Client: The site I want to cover mixes greasy side chains with charged ones, so a binder has to bury the first kind without stranding the second. The target is a histone deacetylase interacting domain-containing protein from Brassicaceae.

Target: MDGEGSKPKANIDDAYAYLRTVKDKFHNDHDKYDKFLAIMNNFEARRIDKAHCIIEVRELFKGHQDLISGFNKFLPESLEISCGPT

Starting minibinder: MLFKKIVDRFKKKYGPDNPLVREILQILASPEGQAIFTIIYFSGNIEENIDKLARHLLKRLLKKYPNISPKEREYLFKLLKKVLRELRRAMQ

Consultant: The binder lays its third helix across hydrophobic target residues, including A15, L19, M40, F43 and F74, while its fourth helix meets target I12, D13 and Y16. Every structure and binding effect I describe is computed, not measured.

Client: Start with N49E and H56R in helix 4. N49 touches target N11 and I12; H56 contacts target I12 and Y16 and hydrogen-bonds to D13. Can I order this without worrying about losing binding?

Consultant: Yes, predicted binding improves, so this becomes the working design. E49 preserves a hydrogen bond to the target's I12 backbone, and R56 forms a salt bridge with target D13. That charge pairing may help, though the edits came together.

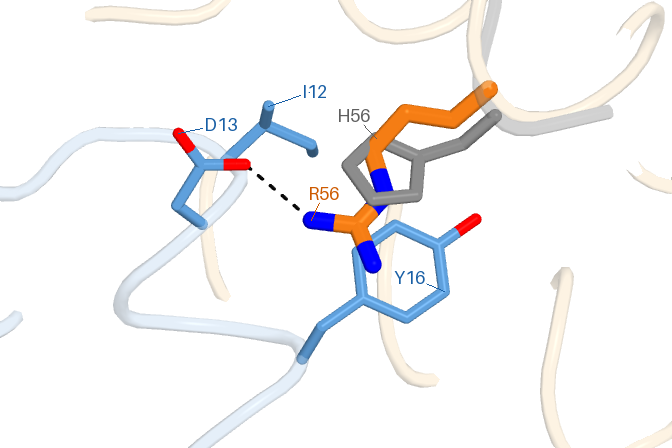
H56R beside target I12, D13 and Y16, with the old side chain gray, the new one orange and target residues blue. Throughout, dashed lines are the polar contacts of just the one model drawn; the text follows the consensus of the predictions, so the two can differ.

Client: In helix 3, T38 rests on target M40 and F43, and F42 sits among target M40, F43, K50, C53, F71 and L75. Do T38Y and F42Y weaken or strengthen binding?

Consultant: They weaken it in the prediction. Both tyrosines lose target F43, and Y42 also loses F71 and L75. Added bulk and a hydroxyl may fit poorly in this largely nonpolar pocket.

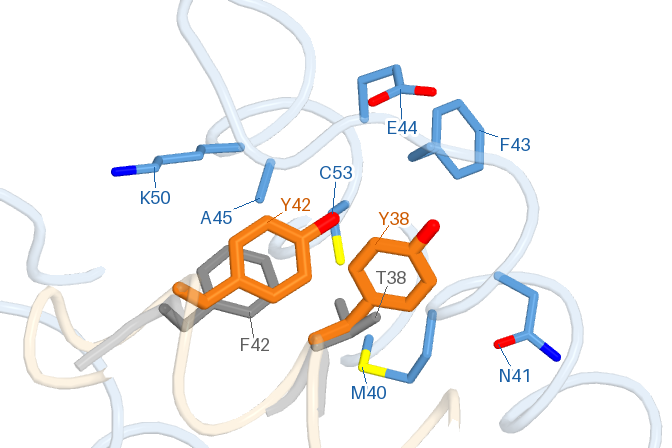
F42Y and T38Y near target M40, N41, F43, K50 and C53.

Client: Next is T38F with M91Y; M91, in helix 5, lies against target F43 and E44. Does this variant hold on more tightly?

Consultant: Seemingly not; its modelled grip loosens. Y91 hydrogen-bonds to target E44 but leaves F43, while F38 trades target M40 for E44. Both rings tried at 38 accompany losses, suggesting limited room.

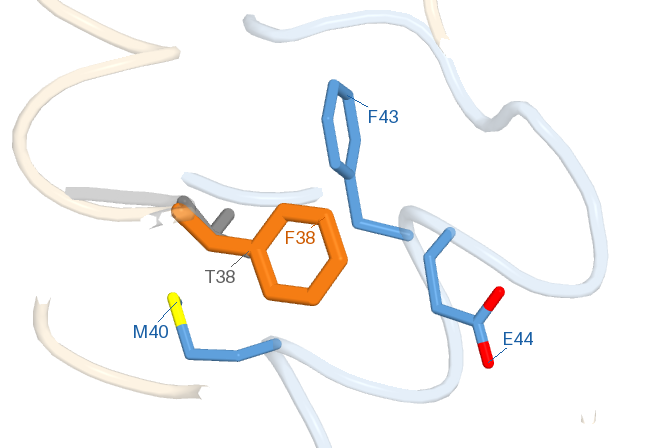
T38F with target M40, F43 and E44.

Client: I39, in helix 3, contacts target A15, F36 and F74. K52, in helix 4, touches target I12 and pairs with D13. With I39K and K52P, does the binder hold on as well as before?

Consultant: No, it is predicted to hold far less well, and it docks differently. K39 now meets target L37 and E44, and P52 has no lasting contact. Burying a charge is costly and proline disrupts helices, so either could be responsible.

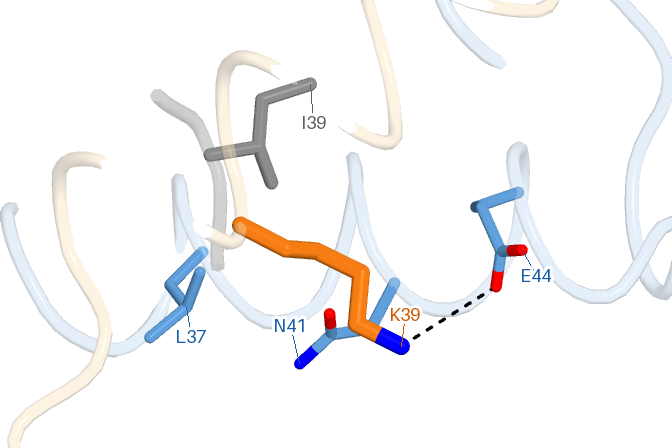
I39K near target L37, N41 and E44, with the old binder laid onto the new pose.

Client: E48, in helix 4, has no stable target contact, while R56 engages target D13 and Y16. Are E48L and R56Y safe to order?

Consultant: No, computed binding drops sharply. L48 only grazes target K9. Y56 lies on target I12 and Y16 without the salt bridge, and binder S43 loses its backbone hydrogen bond to target F74. Losing the charge opposite D13 is a plausible cause.

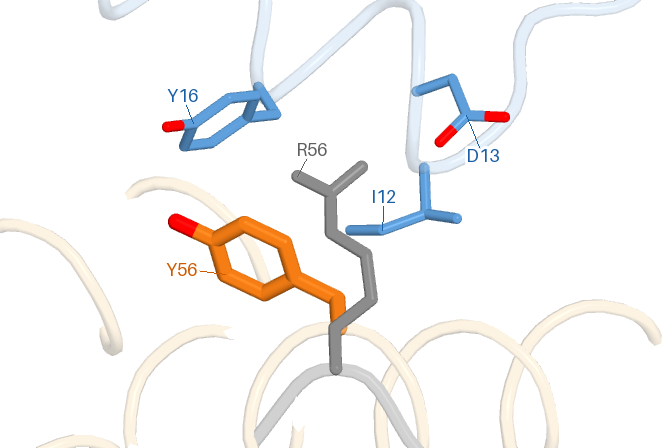
R56Y with target I12, D13 and Y16.

Client: E32, in helix 3, touches target L19 and hydrogen-bonds to Y33. Does E32D, together with I39T in the hydrophobic patch, weaken or strengthen binding?

Consultant: It weakens predicted binding greatly. D32 keeps its hydrogen bond and pairs with target K23 but leaves L19, and T39 loses target F36. The shorter, more polar side chains probably cover the greasy surface poorly.

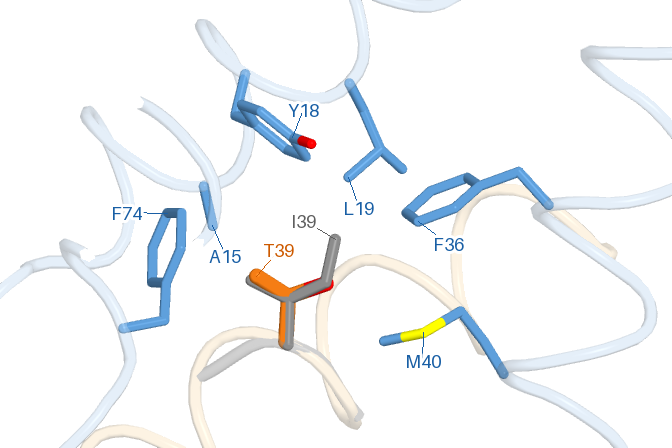
I39T among target A15, L19, F36 and F74.

Client: Consider M1L, F3I, A35E and I39K. M1 brushes target E44, A45 and R47, F3 has a backbone hydrogen bond with target E44, and A35 rests on target M40. Is the grip tighter?

Consultant: Seemingly not; the prediction is far worse, with no reliable placement of the binder. I can't give new contacts, but I suspect the charges at 35 and 39, where nonpolar side chains met nonpolar target surface.

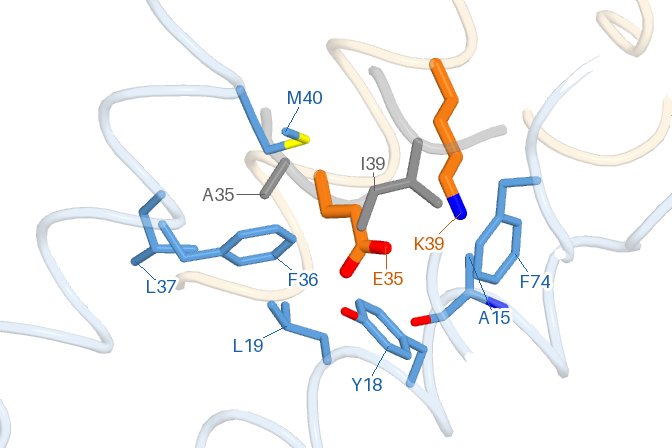
I39K and A35E near target A15, F36, M40 and F74, with the variant laid onto the earlier design's pose.

Client: N45, in helix 4, touches target K9 and hydrogen-bonds to the A10 backbone. A90, in helix 5, has a backbone hydrogen bond with target R46. Does the binder hold as well with N45W and A90Y?

Consultant: No, it holds less well in the model. W45 finds no steady partner, and Y90 merely skims target R46. The rings apparently give up hydrogen bonds without gaining useful packing.

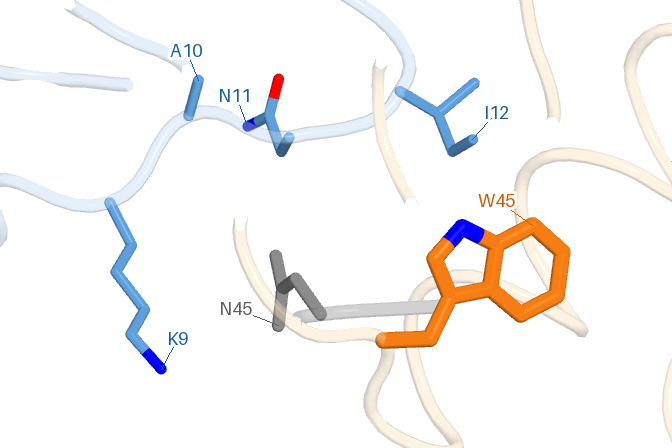
N45W beside target K9, A10, N11 and I12.

Client: P31, in helix 3, hardly reaches target L37, and K52 contacts target I12 and D13. Can I order P31K with K52R without losing binding?

Consultant: Yes, binding is expected to hold steady, though the working design stays unchanged. K31 settles against target L37, while R52 keeps I12 but lacks the D13 salt bridge. Gains and losses may cancel.

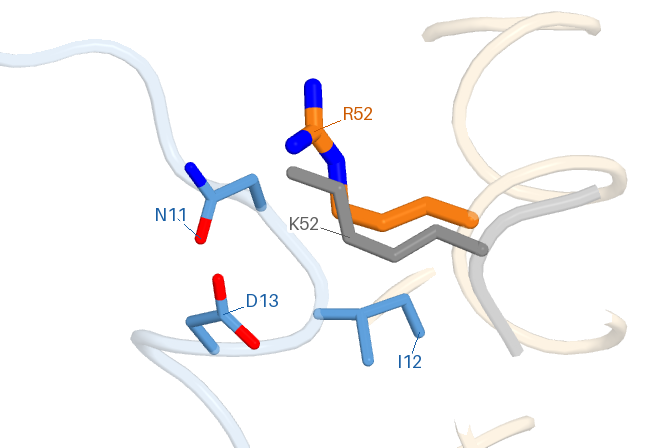
K52R with target N11, I12 and D13.

Client: I36, in helix 3, covers target I12, A15, Y16 and L19, and F42 occupies the pocket by target F43. Which way do I36F and F42M move binding?

Consultant: Toward weaker, by prediction. F36 on the binder keeps the same partners, while M42 loses target M40 and L75. Binder E32 also slips off target L19, and L53 off Y16, so the bulkier residue at 36 may disturb its neighbors.

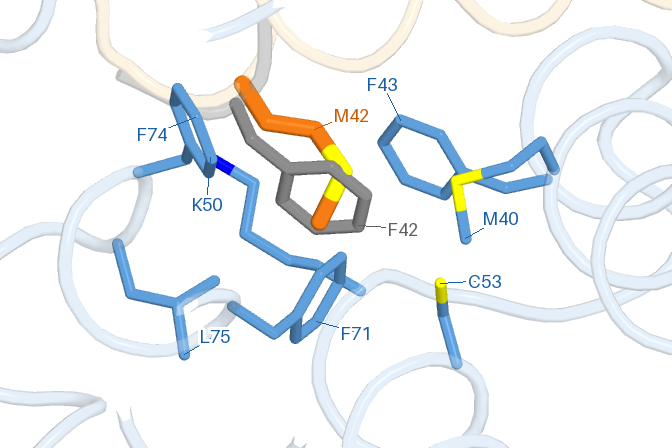
F42M among target F43, K50, C53, F71 and L75.

Client: Now F42Y in that pocket, paired with E49W. E49 touches target N11 and bonds to the I12 backbone. Does this hold more tightly?

Consultant: Seemingly not; the computed grip loosens drastically. Y42 retains only target F43, and W49 forfeits the hydrogen bond. Tyrosine again appears to suit the pocket badly, although tryptophan may share the blame.

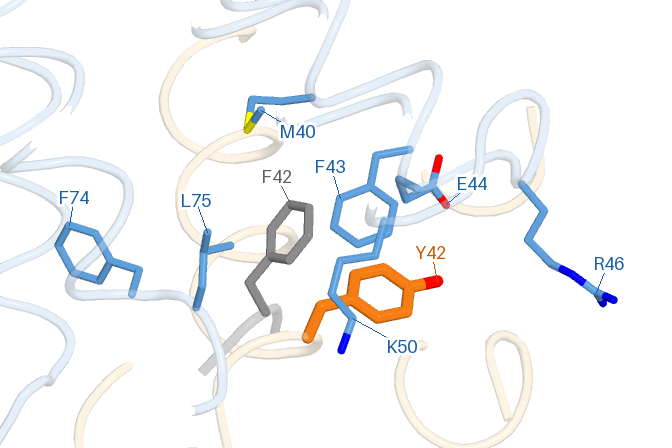
F42Y near target M40, F43, K50 and L75.

Client: Q34, in helix 3, lightly touches target N41 and E44, and I39 sits against target A15, F36 and F74. Do Q34H and I39P hold on as well as before?

Consultant: No, the prediction is much poorer, and no trustworthy pose emerges. Proline cannot donate a backbone hydrogen bond, so it may distort the main binding helix.

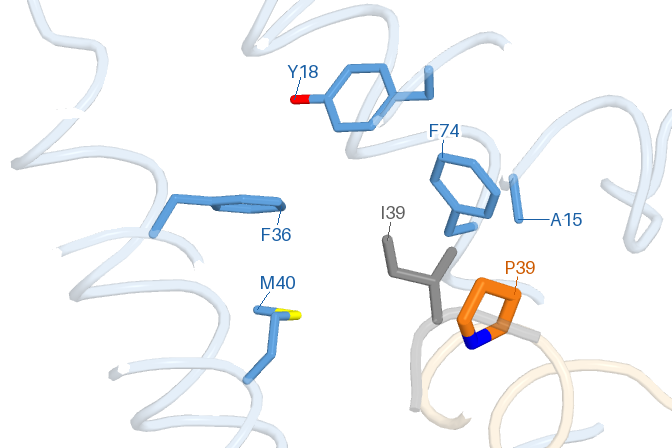
I39P with target A15, F36, M40 and F74.

Client: What about F42L in the pocket by target F43, with K52R opposite target I12 and D13? Can I order that safely?

Consultant: Yes, binding is predicted to improve, and both edits enter the working design. L42 contacts target F43, K50 and F71, and R52 keeps the D13 salt bridge this time. K52R was in a neutral pair earlier, hinting that leucine helps, but its reduced contacts don't explain why.

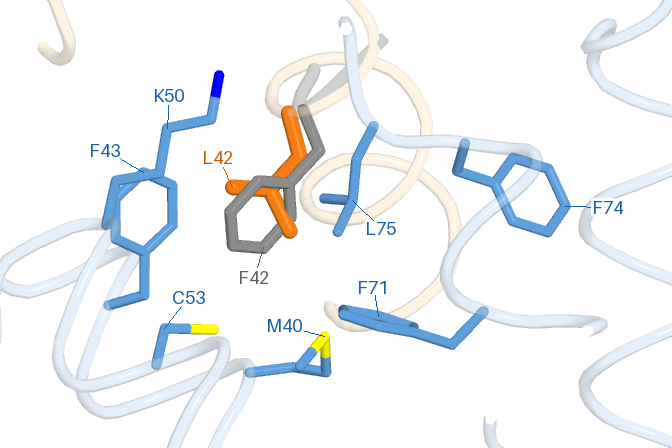
F42L among target M40, F43, K50, F71 and L75.

Client: L2, in helix 1, grazes target E44, and L53, in helix 4, touches target I12. Do L2T and L53F weaken or strengthen binding?

Consultant: They strengthen modelled binding, and both carry forward. T2 stays marginal, whereas F53 reaches target Y16 as well as I12. That aromatic packing is the likelier contributor.

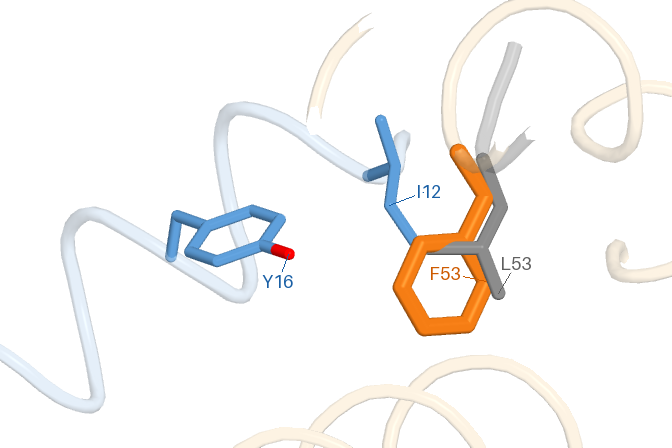
L53F against target I12 and Y16.

Client: M1 skims target E44 and A45, and L42 contacts target F43, K50 and F71. Does M1R with L42V hold more tightly?

Consultant: Seemingly not; the predicted grip loosens. R1 barely meets target A45, and V42 loses target F71. Valine is probably too short, and it is less comfortable in a helix.

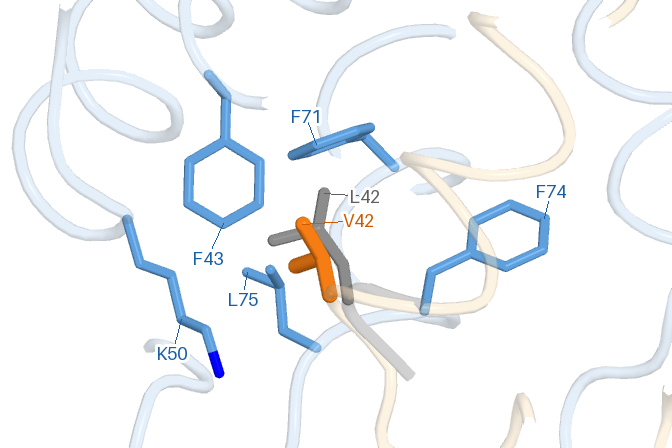
L42V near target F43, K50 and F71.

Client: Take M1E, F3A, P31K and I39L. M1 and F3 lie by target E44, P31 brushes target L37, and I39 contacts target A15, F36 and F74. Does it hold as well as before?

Consultant: Yes, and even better in the prediction, so all four join the working design. E1 forms a salt bridge with target R47, A3 keeps the backbone bond with target E44, and K31 rests on target L37. L39 leaves target F36 but adds Y18, M40 and F71. Leucine may fill the patch better, though no edit is isolated.

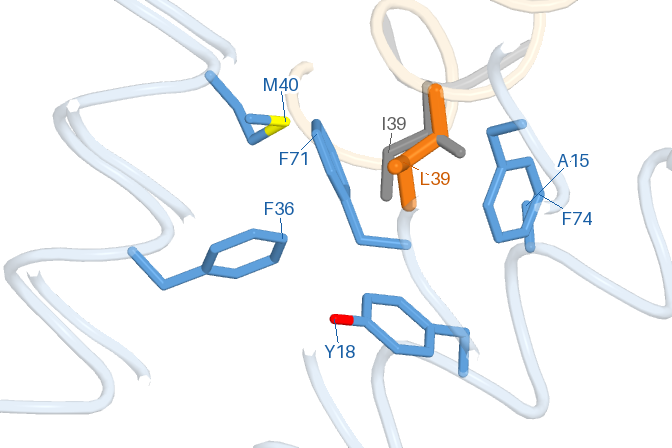
I39L among target A15, Y18, M40, F71 and F74.

Client: T38 touches target M40 and F43 and hydrogen-bonds to the M40 backbone; L62, in helix 4, has no regular target contact. Can I order T38S with L62D without losing binding?

Consultant: Yes, computed binding stays about level, and the working design is unchanged. S38 preserves threonine's contacts, and D62 remains off the interface. A small hydroxyl-bearing residue seems sufficient at 38.

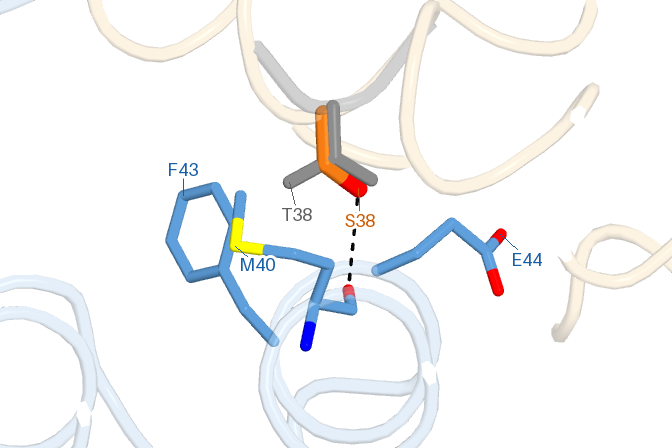
T38S with target M40, F43 and E44.

Client: Which design comes out best overall?

Consultant: The one from round 16, with a confidently modelled interface and predicted binding far better than the start.

Final minibinder: ETAKKIVDRFKKKYGPDNPLVREILQILASKEGQAIFTLIYLSGNIEEEIDRFARRLLKRLLKKYPNISPKEREYLFKLLKKVLRELRRAMQ

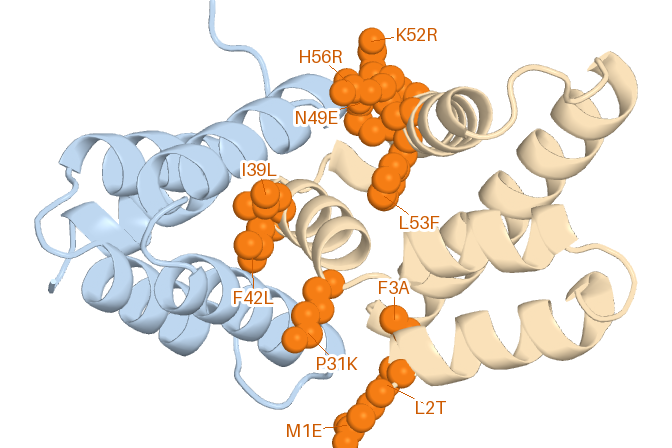
The final complex, with the target pale blue, the binder pale orange and side chains that differ from the start as orange spheres.

Client: So what does this target want from a binder?

Consultant: The predictions favor a nonpolar face on helix 3: alanine at 35, isoleucine at 36 and 40, and leucine at 39 and 42, reaching target F71. Position 38 suits threonine or serine. On helix 4, they favor phenylalanine at 53 against target I12 and Y16, and arginines at 52 and 56 facing target D13. Around the edge, binder N45 and E49 hydrogen-bond to the target backbone, while E1 and E32 pair with target R47 and K23.

They disfavor lysine, threonine or proline at 39, tyrosine or valine at 42, and rings at 38 or in place of the polar contacts at 45, 49 and 56. Since the edits came in groups, each single-position preference remains an inference.